The target is a putative SnoaL-like aldol condensation-catalyzing enzyme from Actinomycetes.

Target sequence: MTGTDPTQDDQAKRNTEIVLTAMRELFGQKDLTAIDRYWAEPYVQHSPQMPNGLSTLRSVVPGLEGFSWEPQRTAAQGDLVFRHSIVHGWAPNPVAIVDIFRLENGRIVEHWDVVQDIVAADASANGNPMV

Starting nanobody, numbered sequentially along the chain: EVQLQASGGGLVQPGGSLRLSCAASGITISDFGMSWYRQAPGKQREVVATIFSPGITVYQDSVEGRFTISRDMAKNTVYLQMNSLKPEDTAVYFCNAFDIANPALDYWGQGTQVTVSS

The two are predicted to dock like this:
């Protein structure tokens, strides 16, 4: 061990695997049964235009056209999982999103996000991609 | 110069229907997400329905199956079809246009009153 609490490290690893699997099955495969396996009510939403509750996920998936989602980086601490991604088909332009999930008992129960329009590397002051 | 004009509110009996309209000028609604919010007296404003710019719709649990958000691009107008109305739906309803990646582009209409008499 690297001096961290082994129980919390194992939880963080399990929670990360759950989030990545849940997002792949629900949004990548459009499998609505993933909601019953990986999420639980009450589902608390902090994205300002999204109501609370799992019904919002059932509404979103059928509307996904031209949607693509590519995770770039993940991090986890305690019961939180952070996922940094490039997303197409959610806004008029591609966006960088950081999604933050809280899990209880292996189920996703809370969500925040930060969303920013992507600026191409050749339009950036530093020449690097934003994600 | 951006204006969102909400209309279609009124008094209706429980079980009745209303259709709210939100006519936009100064923006093209296909470039924005559009939401309907409501605020009952003494309560916080809450989102009722949202249609994101690509057309994805989401609903508050209490209205799902009863309310439908839709857009008419030719009229630059967003609608909220409200069916099976209940007294708890009584509120002032507001339309909102937003850009999820640019919070400075956040526009609100004046409210329209919906009253469902018990």
């Amino acid at each position: 061990m690297t001096g961290t609490d082994p129980t919390q490290d194992d939880q963080a690893k399990r929670n990360t695997e759950i989030v990545l699997t849940a997002m792949r099955e629900l949004f990548g495969q459009k499998d609505l049964t993933a909601i019953d396996r990986y999420w639980a009510e009450p589902y608390v939403q902090h994205s300002p235009q999204m109501p609370n509750g799992l019904s919002t996920l059932r509404s979103v998936v059928p509307g996904l056209e031209g949607f693509s989602w590519e995770p770039q980086r993940t991090a986890a601490q305690g019961d939180l999982v952070f996922r940094h991604s490039i997303v197409h088909g959610w806004a008029p332009n591609p966006v960088a999103i950081v999604d933050i999930f809280r899990l209880e008992n292996g189920r996703i129960v809370e969500h925040w996000d930060v969303v920013q329009d992507i600026v191409a590397a050749d339009a950036s002051a530093n020449g690097n991609p934003m994600v | 110069e951006v204006q969102l004009q909400a209309s279609g509110g009124g008094l209706v009996q429980p079980g009745g229907s209303l259709r709210l309209s939100c006519a936009a000028s100064g923006i093209t609604i296909s470039d924005f997400g559009m939401s309907w919010y409501r605020q009952a007296p003494g309560k916080q404003r809450e989102v009722v329905a949202t249609i994101f710019s690509p057309g994805i719709t989401v609903y508050q649990d209490s209205v799902e199956g009863r309310f439908t958000i839709s857009r008419d691009m030719a009229k630059n107008t967003v609608y909220l079809q409200m069916n099976s109305l209940k007294p708890e739906d009584t509120a002032v309803y507001f339309c909102n246009a937003f850009d999820i990646a640019n919070p400075a582009l956040d526009y609100w209409g004046q409210g329209t009153q919906v009253t469902v008499s018990s």

All structures and binding effects here come from computer prediction, not laboratory measurement.

## Variant 1

Q: The binder's Y59 (CDR2) grazes target P51, S55, T56 and S59, while A101 (CDR3) meets target Q116 and D117. Is predicted binding preserved in Y59K/A101Y?

A: No, it's sharply reduced, and the starting design remains the parent. The variant cannot be placed reliably, so contacts offer no explanation.

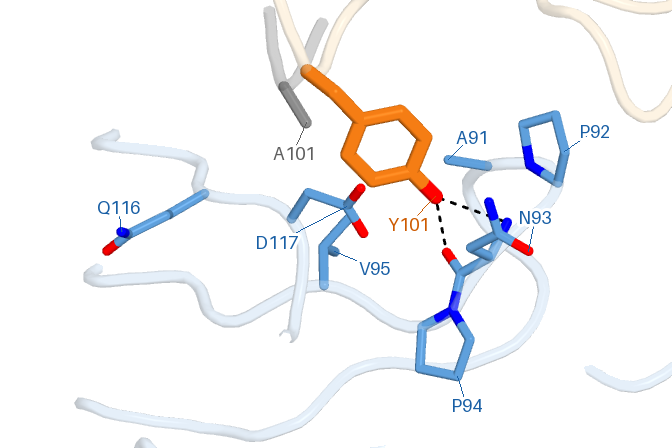
A101Y near target V95, Q116 and D117, with old side chains gray, new ones orange and target residues blue. The close-ups each come from a single predicted structure, whose polar contacts are dashed; only those that persist from model to model count as bonds in the text.

## Variant 2

Q: S53 in CDR2 rests against target P92. Would S53T make a stronger or weaker candidate?

A: Stronger, the prediction suggests, so it becomes the parent. Threonine keeps the contact, its extra methyl perhaps suiting the proline ring. Binder D61 also no longer lies near the like-charged target E41.

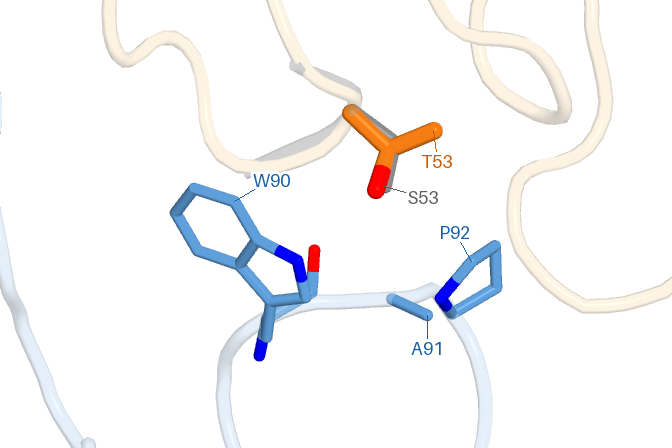
S53T beside target W90, A91 and P92.

## Variant 3

Q: In CDR3, F98 touches target Q49, and N102 has no lasting contact. Would you keep F98M/N102S or drop it?

A: Keep it; predicted binding improves. M98 reaches target P48 as well, and binder S35 and the G33 backbone gain hydrogen bonds to Q49, although D61 nears target E41 again. S102 stays unengaged. Flexible methionine may let Q49 settle in, but neither mutation is tested alone.

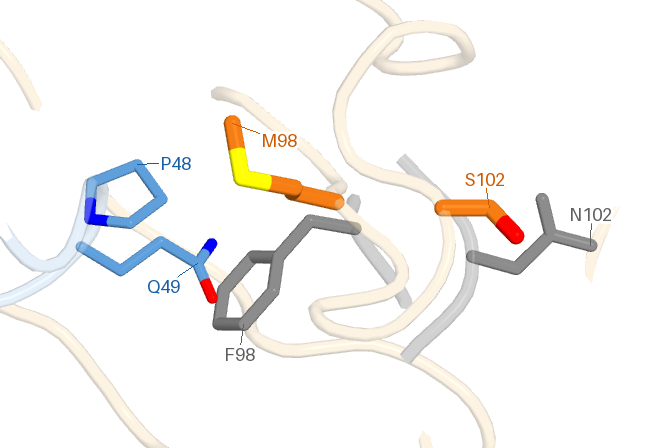
F98M/N102S with target P48 and Q49.

## Variant 4

Q: I100 in CDR3 leans on target V115. What's the predicted outcome of I100Y?

A: No meaningful shift, so the parent stays. Tyrosine adds target W90, A91, V95 and I97, yet covering more of this hydrophobic patch brings no evident gain.

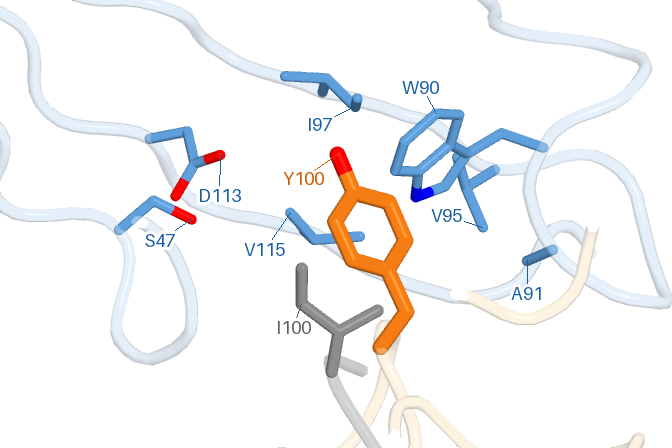
I100Y among target W90, A91, V95, I97 and V115.

## Variant 5

Q: P54 in CDR2 touches target W90; I100 meets target V115, and A101 target Q116 and D117. Is this binder improved by P54I/I100Y/A101G?

A: It appears not; predicted binding worsens greatly, and the parent stands. I54 keeps W90, while Y100 touches W90 and V115 and hydrogen-bonds to target D113. G101 only skims the surface. Target Q49 gains a hydrogen bond from binder N96 but loses binder F52, suggesting that the combination shifts the fit.

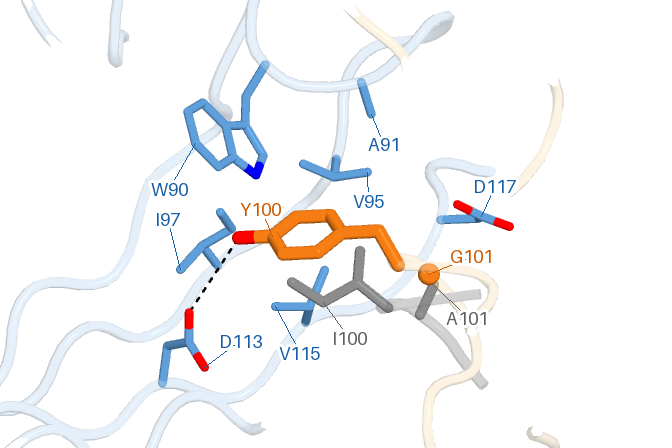
I100Y/A101G near target W90, D113, V115 and D117.

## Variant 6

Q: T53 touches target P92 and hydrogen-bonds to the backbone of target W90, which P54 also contacts. How would you characterise T53E/P54I?

A: Favourable: modelled binding improves, giving a new parent. E53 retains P92, and I54 spans W90 and target A91. Broader hydrophobic contact may outweigh the lost hydrogen bonds from binder T53 and S35, though the pair shares the credit.

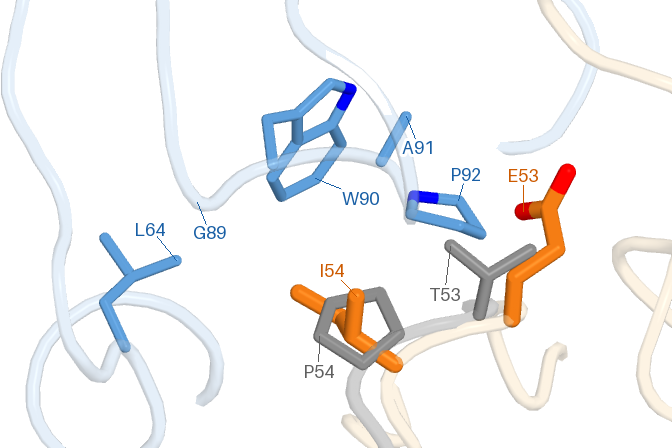
T53E/P54I beside target W90, A91 and P92.

## Variant 7

Q: M34 and S35 in CDR1 brush target Q49, and I100 now rests on target W90 and V115. Does M34F/S35D/I100V preserve predicted binding?

A: No, it falls steeply, and the parent is retained. No trustworthy complex emerges. Residue 34 usually faces a nanobody's core, so phenylalanine might disturb the fold, but the cause is unresolved.

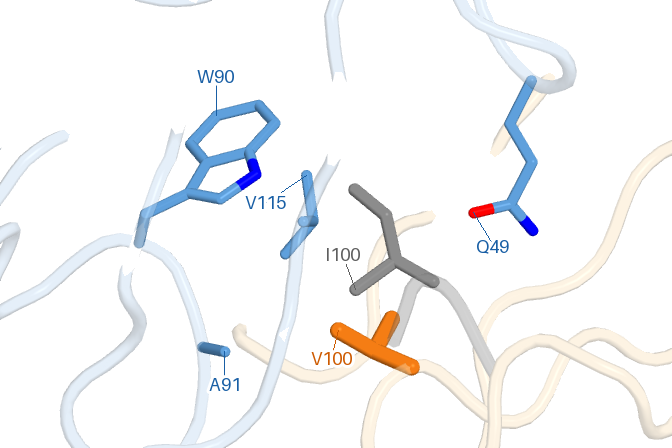
I100V overlaid on the parent's pose, near target Q49, W90 and V115.

## Variant 8

Q: The backbone of G33 (CDR1) and the side chain of T50 (CDR2) hydrogen-bond to target Q49, while I100 touches target W90 and V115. Is G33N/T50Q/I100L a stronger or weaker candidate?

A: Much weaker, by prediction; the parent stays. All the new residues contact Q49, but G33's bond disappears. Binder M98 and P103 gain contacts, while Y37, F52 and V58 lose theirs with target P48, Q49 and M50, respectively. Crowding around Q49 is a plausible cause.

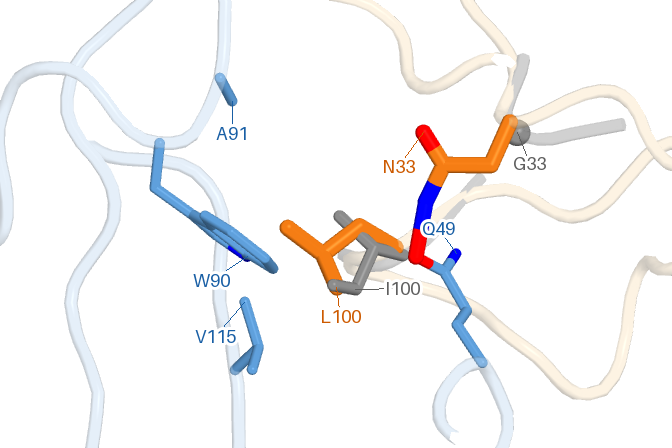
G33N/I100L near target Q49, W90 and V115.

## Variant 9

Q: T28 in CDR1 has no regular partner, and A101 touches target Q116. Would you keep or drop T28S/A101G?

A: Either way; predicted binding doesn't shift, so the parent continues. S28 remains unengaged, G101 makes only glancing contact, and binder I100 lets go of target V115. Alanine's methyl apparently contributes little.

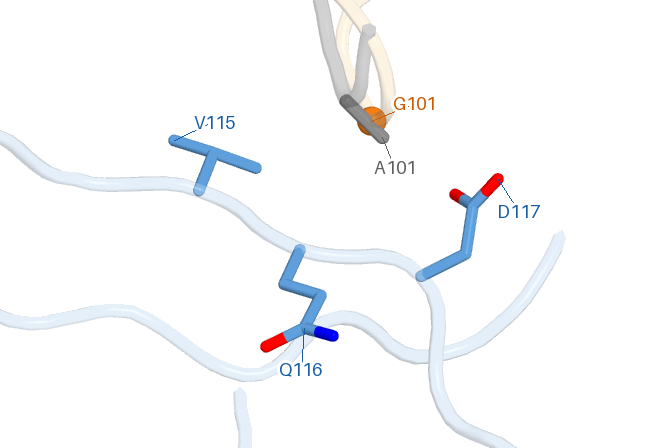
A101G beside target V115, Q116 and D117.

## Variant 10

Q: G33 bonds to target Q49, F52 in CDR2 nestles against target Q49, M50 and W90, and Y59 grazes target P51, S55 and T56. What's the predicted outcome of G33Q/F52Y/Y59F?

A: A large reduction, leaving the parent in place. The binding arrangement is too uncertain to interpret, though extra bulk at 33 and 52 could crowd Q49.

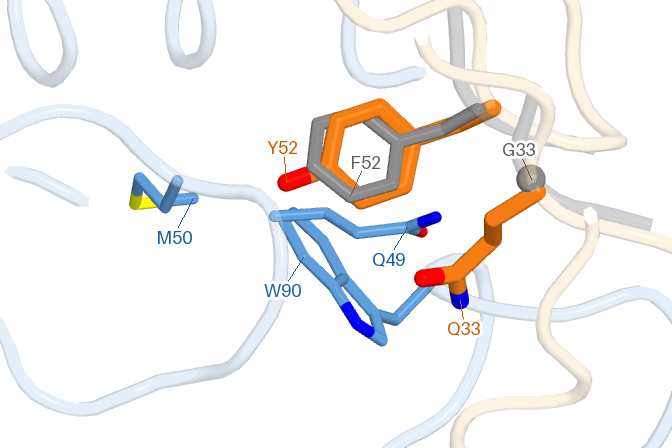
G33Q/F52Y near target Q49, M50 and W90.

## Variant 11

Q: I54 covers target W90 and A91, and M98 covers target P48 and Q49. Does I54L/M98F improve the binder?

A: It appears not; computed binding is far worse, and the parent remains. L54 trades W90 for target G89 and P92. F98 loses P48, and binder G33 loses its bond to Q49. New contacts from binder I56 and Q60 seemingly cannot compensate.

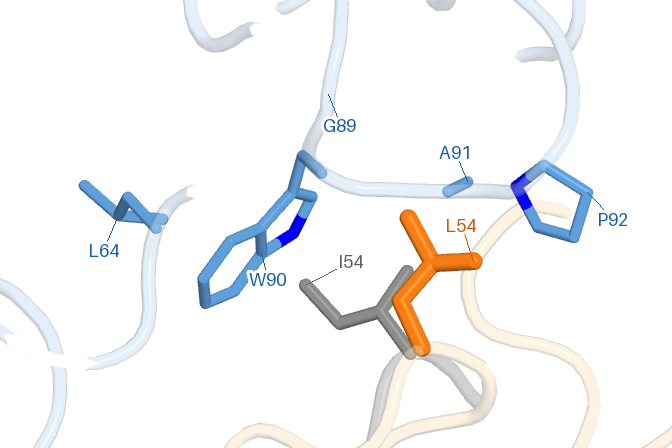
I54L among target G89, W90, A91 and P92.

## Variant 12

Q: T50 bonds to the backbone of target Q49, I100 touches target W90 and V115, and A101 meets target Q116. How would you characterise T50Y/I100F/A101L?

A: Strongly unfavourable: predicted binding suffers, so the parent is kept. No dependable placement is found. Since position 100 has tolerated a ring, the bulky tyrosine at 50 is a suspect, though an unproven one.

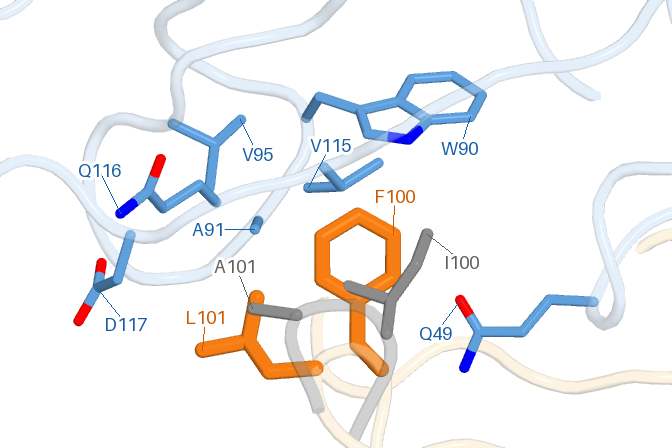
I100F/A101L near target W90, V95, V115 and Q116.

## Variant 13

Q: G33 bonds to target Q49, E53 touches target P92, and T57 in CDR2 skims target S59. Is predicted binding preserved in G33N/E53D/T57Y?

A: No, it's greatly reduced; the parent holds. D53 and Y57 keep similar contacts, and N33 even adds a side-chain hydrogen bond to Q49. However, binder F52 loses Q49, as in variant 8, so asparagine may displace a more useful contact.

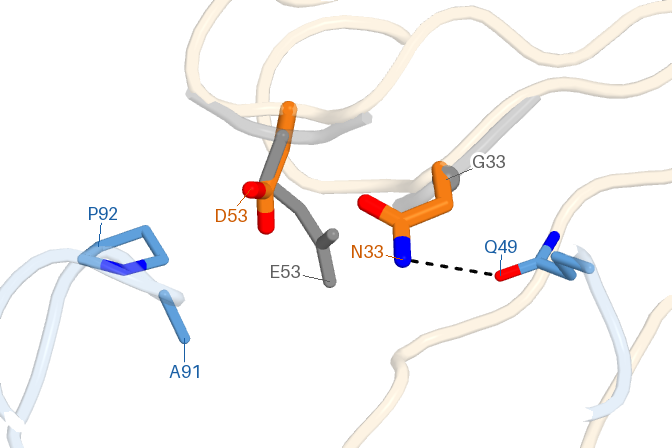
G33N/E53D with target Q49, A91 and P92.

## Variant 14

Q: I56 in CDR2 lies against target V60, G63 and L64, and M98 against target P48 and Q49. Would I56V/M98F be stronger or weaker?

A: Weaker, the model suggests, so the parent stays. The shorter valine misses L64. F98 again loses P48 while binder G33 loses its hydrogen bond, supporting the idea that methionine fits better here.

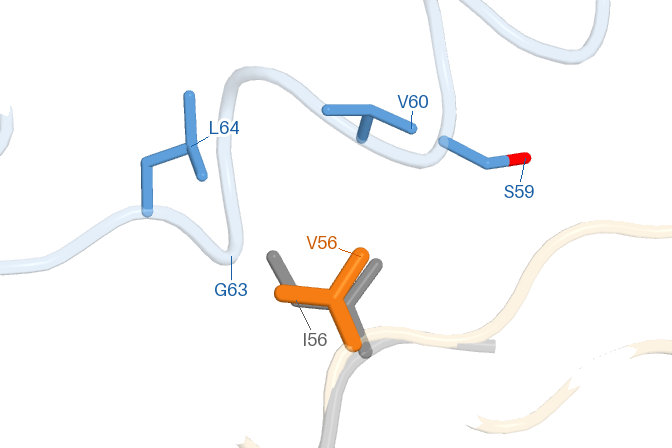
I56V beside target V60, G63 and L64.

## Variant 15

Q: A104 in CDR3 has no persistent contact with the target. Would you keep or drop A104S?

A: Either way; predicted binding holds level, and the parent is unchanged. Serine finds no partner either, which probably explains the indifference.

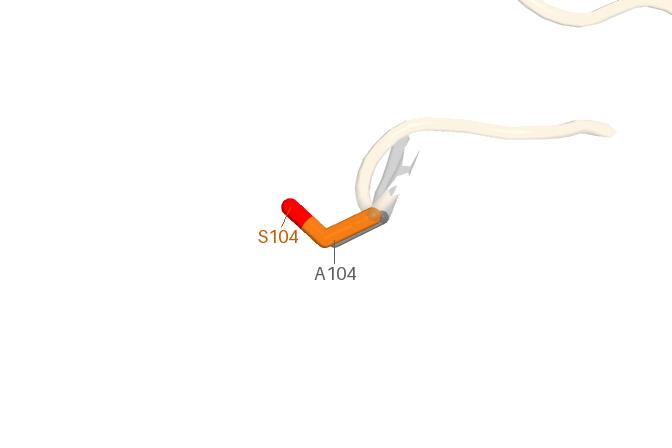
A104S, with no target residue close enough to draw.

## Variant 16

Q: T57 and Y59 lightly touch target S59 and target P51, S55 and T56, respectively, while A101 meets target Q116. What's the predicted outcome of T57S/Y59N/A101F?

A: An improvement, and it is carried forward. S57 and N59 remain peripheral, while F101 spreads across target V95, V115, Q116 and D117. Burying the valines may outweigh binder Y37's lost hydrogen bond to target P48. The ring's contribution is not isolated, however, and tyrosine here fared poorly alongside Y59K.

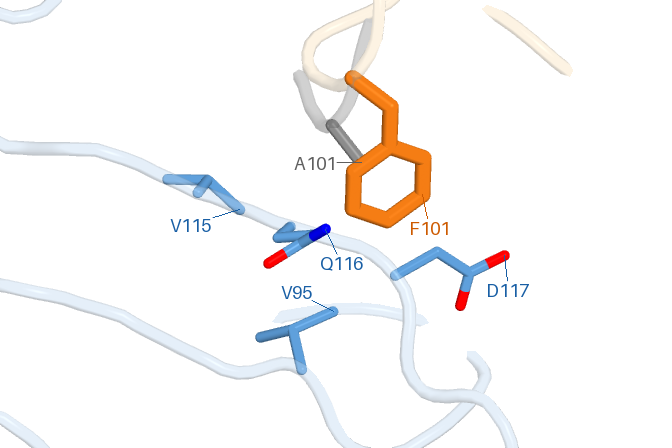
A101F against target V95, V115, Q116 and D117.

## What the target wants

Variant 16 is the best design overall, with a confidently modelled interface and far better predicted binding than the start. It carries S53E/P54I/T57S/Y59N/F98M/A101F/N102S.

Final sequence: EVQLQASGGGLVQPGGSLRLSCAASGITISDFGMSWYRQAPGKQREVVATIFEIGISVNQDSVEGRFTISRDMAKNTVYLQMNSLKPEDTAVYFCNAMDIFSPALDYWGQGTQVTVSS

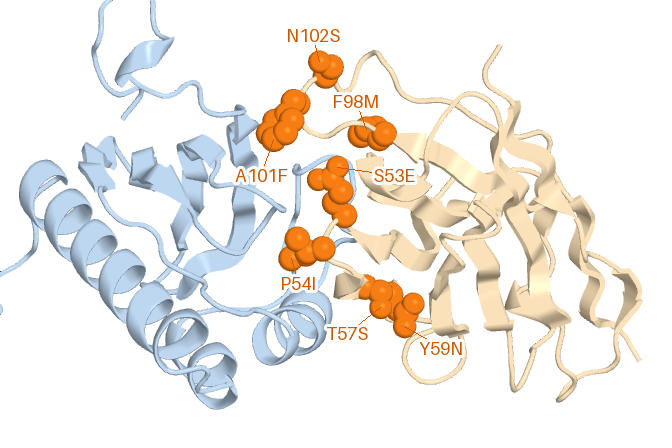
The final complex, with the target pale blue, the binder pale orange and side chains that differ from the start as orange spheres.

The predictions favor a close fit around target Q49, with binder G33 and T50 supplying hydrogen bonds, and F52 and flexible M98 packing alongside. Hydrophobic binder side chains carry much of the rest: I54 on target W90 and A91, I56 on target V60 and L64, V47 and V58 on target P51, and F101 on target V95 and V115. Binder E53 rests on target P92, and D61 hydrogen-bonds to target S55 despite the nearby negative charge of target E41.

The predictions disfavor variants that enlarge binder positions 33 or 50, restore phenylalanine at 98, or replace isoleucine with leucine at 54 or valine at 56, although these mutations always came with others. Extra contacts alone are not enough, especially when they disturb the fit around target Q49.